# Minibinder substitutions against a phage tail assembly protein

The target is a phage tail assembly protein from Corynebacterium lizhenjunii.

Target sequence: MATKTKPNTAPVFTYTIEGKDVELPAIKSLPFGVMRKIRKLEEVDQVFTMLEMVVDEDTMAVLDELPAVAVLEMVQAWQEEGNAGESVQS

Starting minibinder: QLRRRRRIRNFWRRFRIANRVLTVGLKVYERILRRRHHGHHGHHGHHGHHRLMLRISIASLRQMSEEEWREHFEPHEIREVRAYIAARQ

In silico complex, binder last:
Amino acid sequence: MATKTKPNTAPVFTYTIEGKDVELPAIKSLPFGVMRKIRKLEEVDQVFTMLEMVVDEDTMAVLDELPAVAVLEMVQAWQEEGNAGESVQS
Amino acid sequence: QLRRRRRIRNFWRRFRIANRVLTVGLKVYERILRRRHHGHHGHHGHHGHHRLMLRISIASLRQMSEEEWREHFEPHEIREVRAYIAARQ
Repeated sequence: MATKTKPNTAPVFTYTIEGKDVELPAIKSLPFGVMRKIRKLEEVDQVFTMLEMVVDEDTMAVLDELPAVAVLEMVQAWQEEGNAGESVQS
Repeated sequence: QLRRRRRIRNFWRRFRIANRVLTVGLKVYERILRRRHHGHHGHHGHHGHHRLMLRISIASLRQMSEEEWREHFEPHEIREVRAYIAARQ
């Protein structure tokens, strides 16, 4: 009788950064409203504000302890996975 | 419909270029600091200093040789990155 199985169907991006595992929502699953909200910001603010909007507090606490370059490399990989999926499936 | 898809694609393209400028620029900056053995690198809080990070990154990219440009950037992105920097002089 398996009544405690939680569905986990939301796509996630998983990345290991300096020995810590971090999860972000897959780029393709981001609500359009996120992009509308941040697109009026300067591009540098867009990168960091995007993270604040999409990660939970526990994840943000992990990221806050890391060097900026490491966080930016994660963001690059996050985008590249989103783009690779688009290229492969079309 | 096509205008919305174009807007989304342009947004992610600009987002990617800004991220590449910051990433490469800070890497180059940190390498310069290590060679000069200054101890104050990378601990000016990540919060609220994003524009300073961008300014430092752009300055570091401007100091790179042509060989360094080819080392860090693919040929197809060099034009976009140079245009990004030139717009912020």

All structures and outcomes below are computed, and none has been checked by experiment.

## 1. R7I, L22A, L26H, R51M

R7I, L22A, L26H and R51M together probably make a much worse binder than the template (the best design so far, here the starting one). In the template's first helix, Leu22 packs against target Val44 and Leu72, and Leu26 against target Val69, while the two arginines only graze the target. The candidate has no reliable pose. Shrinking one leucine and making the other polar plausibly weakens this hydrophobic patch.

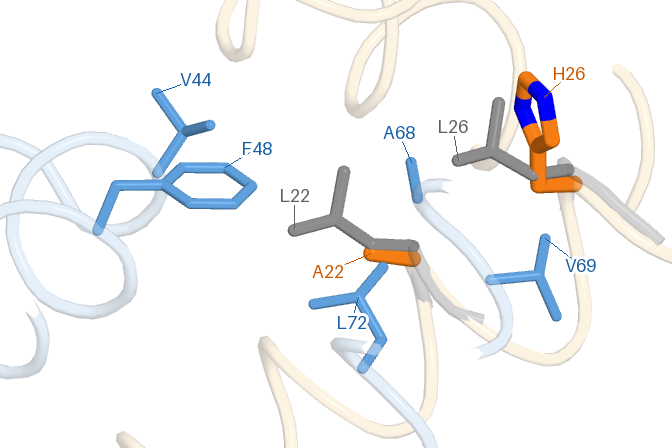
L26H and L22A near target Val44, Val69 and Leu72, with old side chains gray, new ones orange and target residues blue. Each close-up shows one of several predicted models, with close polar atoms joined by dashes; the text counts only contacts that most of the models share.

## 2. F15W, N19L, E67A, H72E

After F15W, N19L, E67A and H72E, predicted binding is worse than the template's. Binder Trp15 retains most of Phe15's contacts and reaches target Ile27 and Trp78, but binder Trp12 loses target Leu30 and Gln79, perhaps through crowding. Leu19 gives up Asn19's hydrogen bond to the target's Leu72 backbone and packs against target Val47, Val75 and Gln76. Binder positions 67 and 72 make no lasting contact.

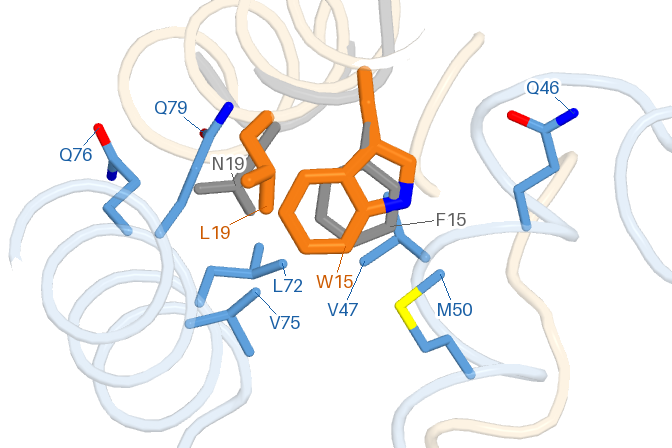
F15W and N19L among target Val47, Met50, Leu72, Val75 and Gln79.

## 3. E30S, H50F

The combination of E30S and H50F is expected to loosen the binder's hold. In the second helix, Phe50 covers target Val44 and Phe48 as His50 did, but cannot hydrogen-bond to target Asp45, which suggests that this site prefers a polar group. Ser30 loses a faint contact with target Val69, and binder Trp12 also lets go of target Gln79.

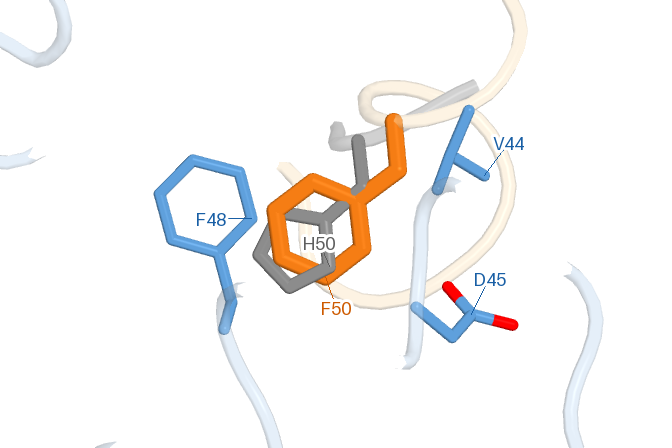
H50F beside target Val44, Asp45 and Phe48.

## 4. A18S, R51K

A18S with R51K likely weakens binding greatly. In the template, Ala18 sits against target Glu43, and Arg51 brushes target Asp45. The candidate cannot be placed on the target with confidence, and these modest contacts do not explain so large an effect from such mild substitutions.

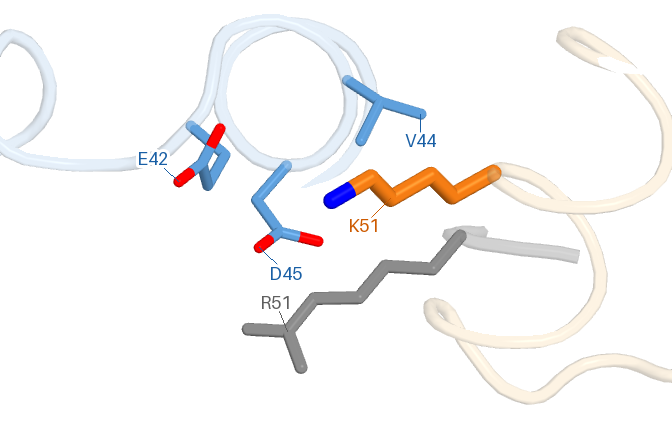
R51K, overlaid on the template's pose, near target Glu42, Val44 and Asp45.

## 5. F11L, F15L, A18R, Y84R

With F11L, F15L, A18R and Y84R, the binder is predicted to bind far more loosely. The template's Phe11 packs against target Met35, Ile38, Arg39 and Met50, and its Phe15 against a patch that includes target Val47, Met50 and Val75. Binder Ala18 and Tyr84 both meet target Glu43. No dependable pose emerges. The leucines may fill the hydrophobic surface poorly, or Arg18 may be too bulky despite the nearby negative charge.

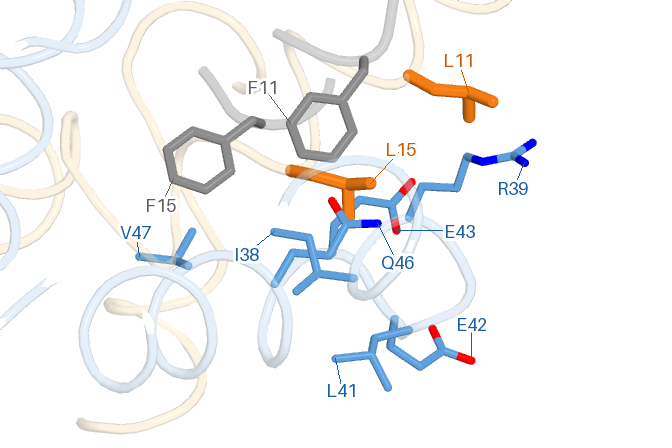
F15L and F11L, overlaid on the template's pose, near target Ile38, Arg39, Gln46 and Val47.

## 6. A18N, E30L

The candidate carrying A18N and E30L is a large predicted regression from the template. Its pose is too uncertain to read new contacts from. Binder Glu30 had only skimmed target Val69, whereas Ala18 lay against target Glu43. Serine, arginine and asparagine at position 18 all accompany a lost pose, which hints that the site needs a small nonpolar residue, though none is tested alone.

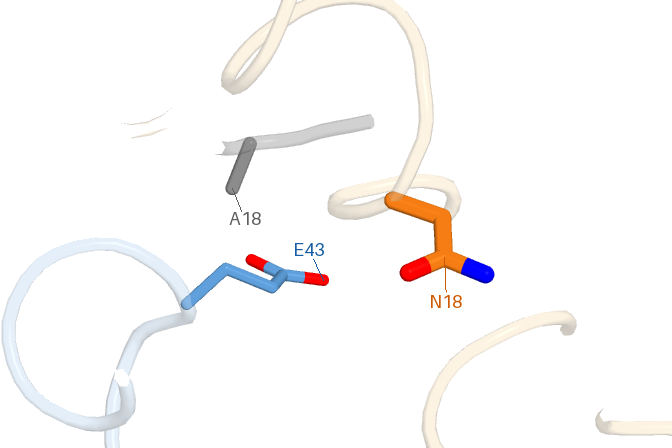
A18N, overlaid on the template's pose, next to target Glu43.

## 7. R7M, I8K, W12I, R14M

R7M, I8K, W12I and R14M probably yield a much poorer binder. The template's Trp12 spreads across target Ile27, Leu30, Met35, Met50 and Gln79, whereas Ile12 only grazes target Met35 and Asn83. Lys8 keeps target Met35 and hydrogen-bonds to the target's Lys28 backbone, while Met7 takes over Ile8's contact with target Phe32. Met14 drops a slight contact with target Glu43. Losing the broad indole ring seems the likeliest cost.

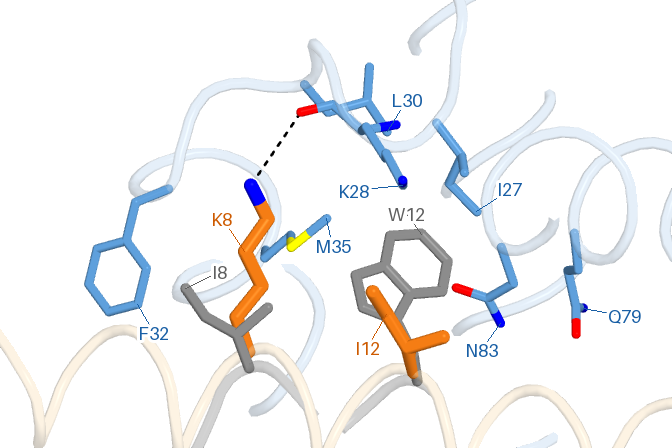
W12I and I8K near target Ile27, Lys28, Leu30, Phe32 and Met35.

## 8. T23I, H46F

Predicted binding after T23I and H46F is better than the template's. Binder Thr23 only just reached target Leu72 and Glu73, but the larger Ile23 packs against both and against target Gln76. In the binder's loop, His46 had brushed target Asp64, and Phe46 instead rests on target Ala68. Both substitutions turn marginal contacts into nonpolar packing, so either could be responsible. This candidate becomes the template.

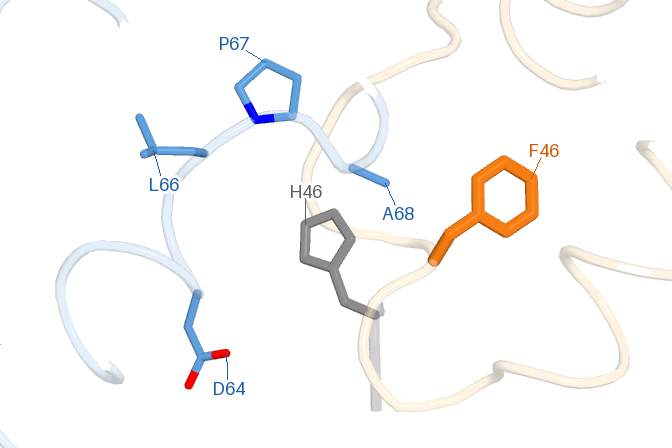
H46F near target Asp64, Leu66, Pro67 and Ala68.

## 9. F15M, N19T, H50R, Y84F

Together, F15M, N19T, H50R and Y84F are expected to tighten the binder's hold. Flexible Met15 retains target Gln46, Val47 and Met50 but releases Val75 and Gln79. Thr19 trades Asn19's hydrogen bond to the target's Leu72 backbone for one to target Gln79, and packs against target Gln76. Arg50 keeps His50's contact with target Phe48 and adds salt bridges to target Asp45 and Glu52. Phe84, like Tyr84, stays peripheral.

The new polar pairings may contribute, but no substitution can be credited separately. All four carry forward into the new template.

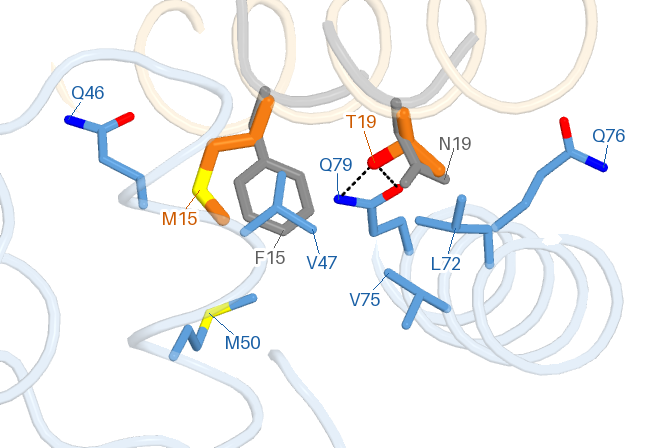
F15M and N19T among target Gln46, Val47, Met50, Gln76 and Gln79.

## 10. R51E, R88L

R51E with R88L likely weakens binding. Binder position 51 has no stable target contact before or after. Near the binder's C-terminus, Leu88 cannot replace Arg88's salt bridge to target Glu43, and binder Arg14 loses its bridge to the same glutamate. Leaving that charge without its partners is a plausible cause.

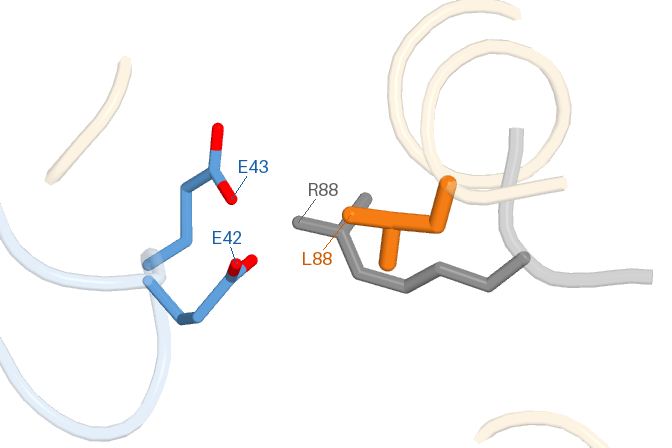
R88L beside target Glu42 and Glu43.

## 11. W12V, R20Y

With W12V and R20Y, the binder is modelled as binding far more loosely. Binder Trp12 packed against target Ile27, Met35 and Met50, but Val12 scarcely reaches target Ile27 and Gln79. Tyr20 replaces Arg20's hydrogen bond to target Gln76 with a glancing contact. As in candidate 7, a small branched residue appears unable to fill the tryptophan's space, though the lost bond may matter too.

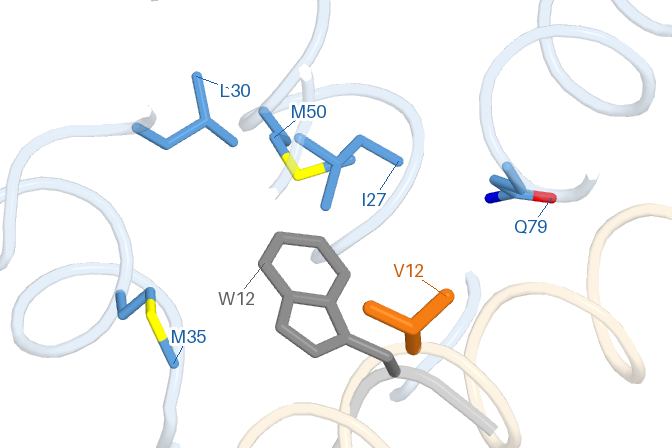
W12V near target Ile27, Met35, Met50 and Gln79.

## 12. R20N, L22V

The pairing of R20N and L22V is a predicted regression from the template. Binder Asn20 preserves the hydrogen bond to target Gln76. Leu22 spanned target Val44, Phe48 and Leu72, while the shorter Val22 reaches only Leu72. Salt bridges from binder Arg14 to target Glu43 and from binder Arg50 to target Asp45 also disappear. Thinner packing at position 22 may unsettle this side of the interface.

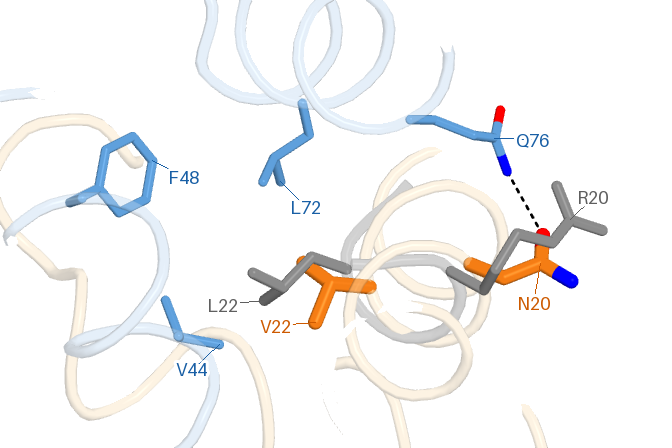
L22V and R20N near target Val44, Phe48, Leu72 and Gln76.

## 13. T19H, H43Y

T19H plus H43Y probably gives a much worse binder. His19 packs against target Val47, Val75 and Gln76 but lacks Thr19's hydrogen bond to target Gln79, and binder Arg16 loses target Gln79 and Asn83. In the loop, Tyr43 gains a backbone hydrogen bond with target Ala68, where His43 had no stable contact. Like leucine in candidate 2, histidine at position 19 packs without hydrogen-bonding, suggesting that a compact polar residue suits it better.

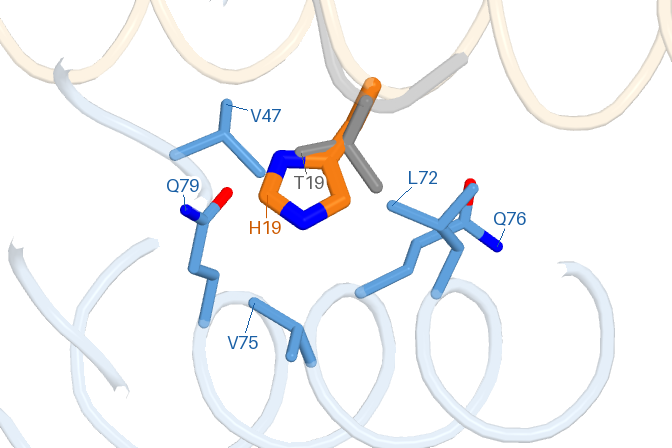
T19H among target Val47, Val75, Gln76 and Gln79.

## 14. R20Y, L22I

After R20Y and L22I, predicted binding falls far below the template's. Binder Tyr20 again loses the hydrogen bond to target Gln76. Ile22 keeps target Val44 and Leu72 but misses Phe48, and the salt bridge to target Asp45 passes from binder Arg50 to Arg51. Isoleucine matches leucine in size, so its different branching may matter alongside the missing bond.

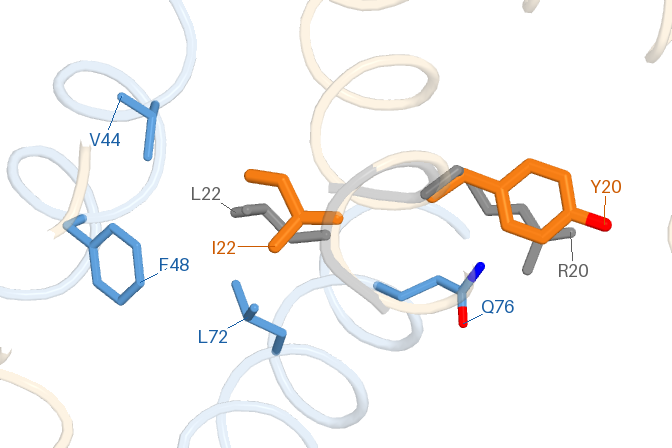
L22I and R20Y near target Val44, Phe48, Leu72 and Gln76.

## 15. R50N, R51D

R50N with R51D is expected to leave the binder's hold about the same, and the template is retained. Binder Asn50 gives up the salt bridges to target Asp45 and Glu52, but hydrogen-bonds to Asp45 and packs against target Val44 and Phe48. Position 51 still has no lasting contact. A neutral hydrogen-bonding group thus seems sufficient at position 50. The tolerated Asp51 also points toward R88L as the cost in candidate 10.

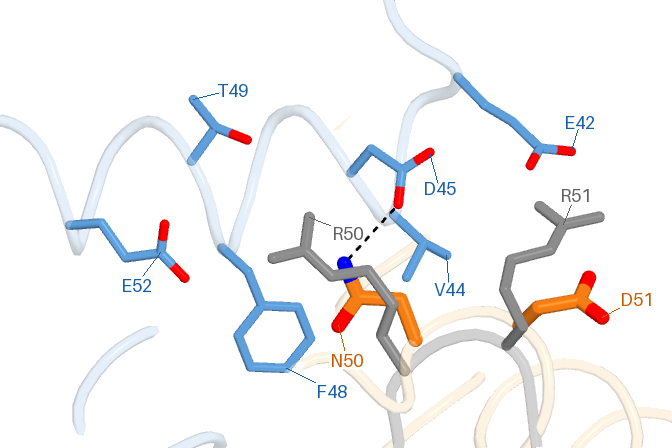
R50N and R51D near target Val44, Asp45, Phe48 and Glu52.

## 16. W12I, L22Y

W12I with L22Y likely weakens binding greatly. Binder Ile12 keeps target Ile27 but loses Met35 and Met50. Tyr22 touches the same target residues as Leu22, namely Val44, Phe48 and Leu72, so the contacts show no clear penalty there. Every candidate lacking Trp12 has a large predicted loss, making its removal the more probable cause.

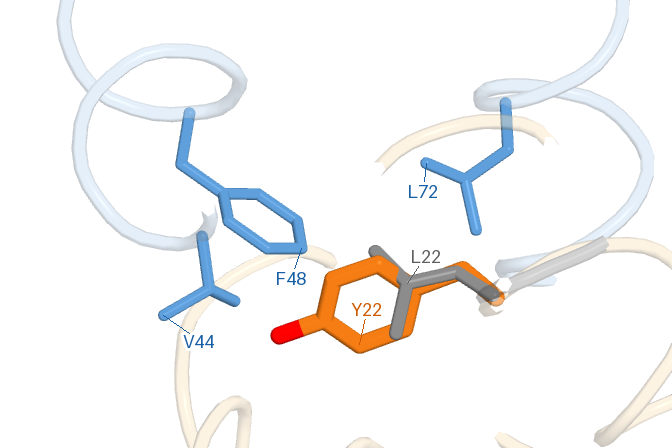
L22Y against target Val44, Phe48 and Leu72.

## Final design and what the target favors

Candidate 9 is the best design overall, carrying F15M, N19T, T23I, H46F, H50R and Y84F. It is predicted to bind better than the starting design, and its interface is modelled with confidence.

Final sequence: QLRRRRRIRNFWRRMRIATRVLIVGLKVYERILRRRHHGHHGHHGFHGHRRLMLRISIASLRQMSEEEWREHFEPHEIREVRAFIAARQ

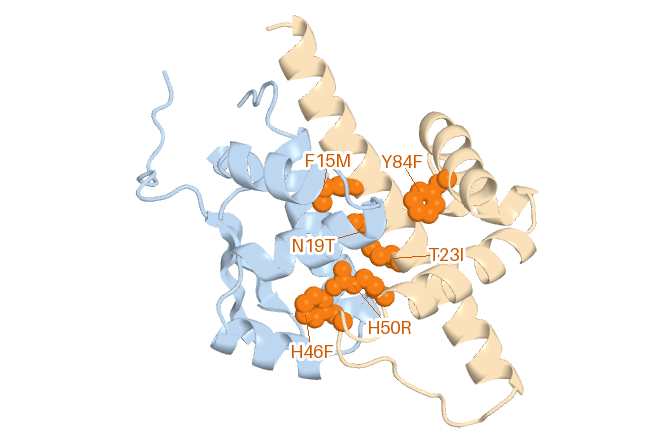
The final complex, with the target pale blue, the binder pale orange and side chains that differ from the start as orange spheres.

The predictions favor a nonpolar stripe along the binder's first helix. Binder Phe11, Trp12 and Met15 cover the target surface around Ile27, Met35, Ile38, Val47 and Met50, with a large aromatic at position 12 the most consistent preference. Binder Ala18, Leu22, Ile23 and Leu26 continue the stripe over target Val44, Phe48, Leu72 and Val69. From the loop, binder Phe46 packs against target Phe48, Leu51, Met60 and Val71 in the final model.

Around this core, the predictions favor hydrogen bonds from binder Thr19 to target Gln79 and from binder Arg20 to target Gln76. They also favor positive charges at binder positions 14 and 88 facing target Glu43, and arginine or asparagine at binder position 50 facing target Asp45.

Because substitutions are always tested in groups, the cautions for each binder position are inferences. The predictions argue against shrinking Trp12, replacing Ala18 with a polar residue, shortening or reshaping Leu22, and removing the charge of Arg88. They also disfavor leucine or histidine at position 19, tyrosine at 20 and phenylalanine at 50.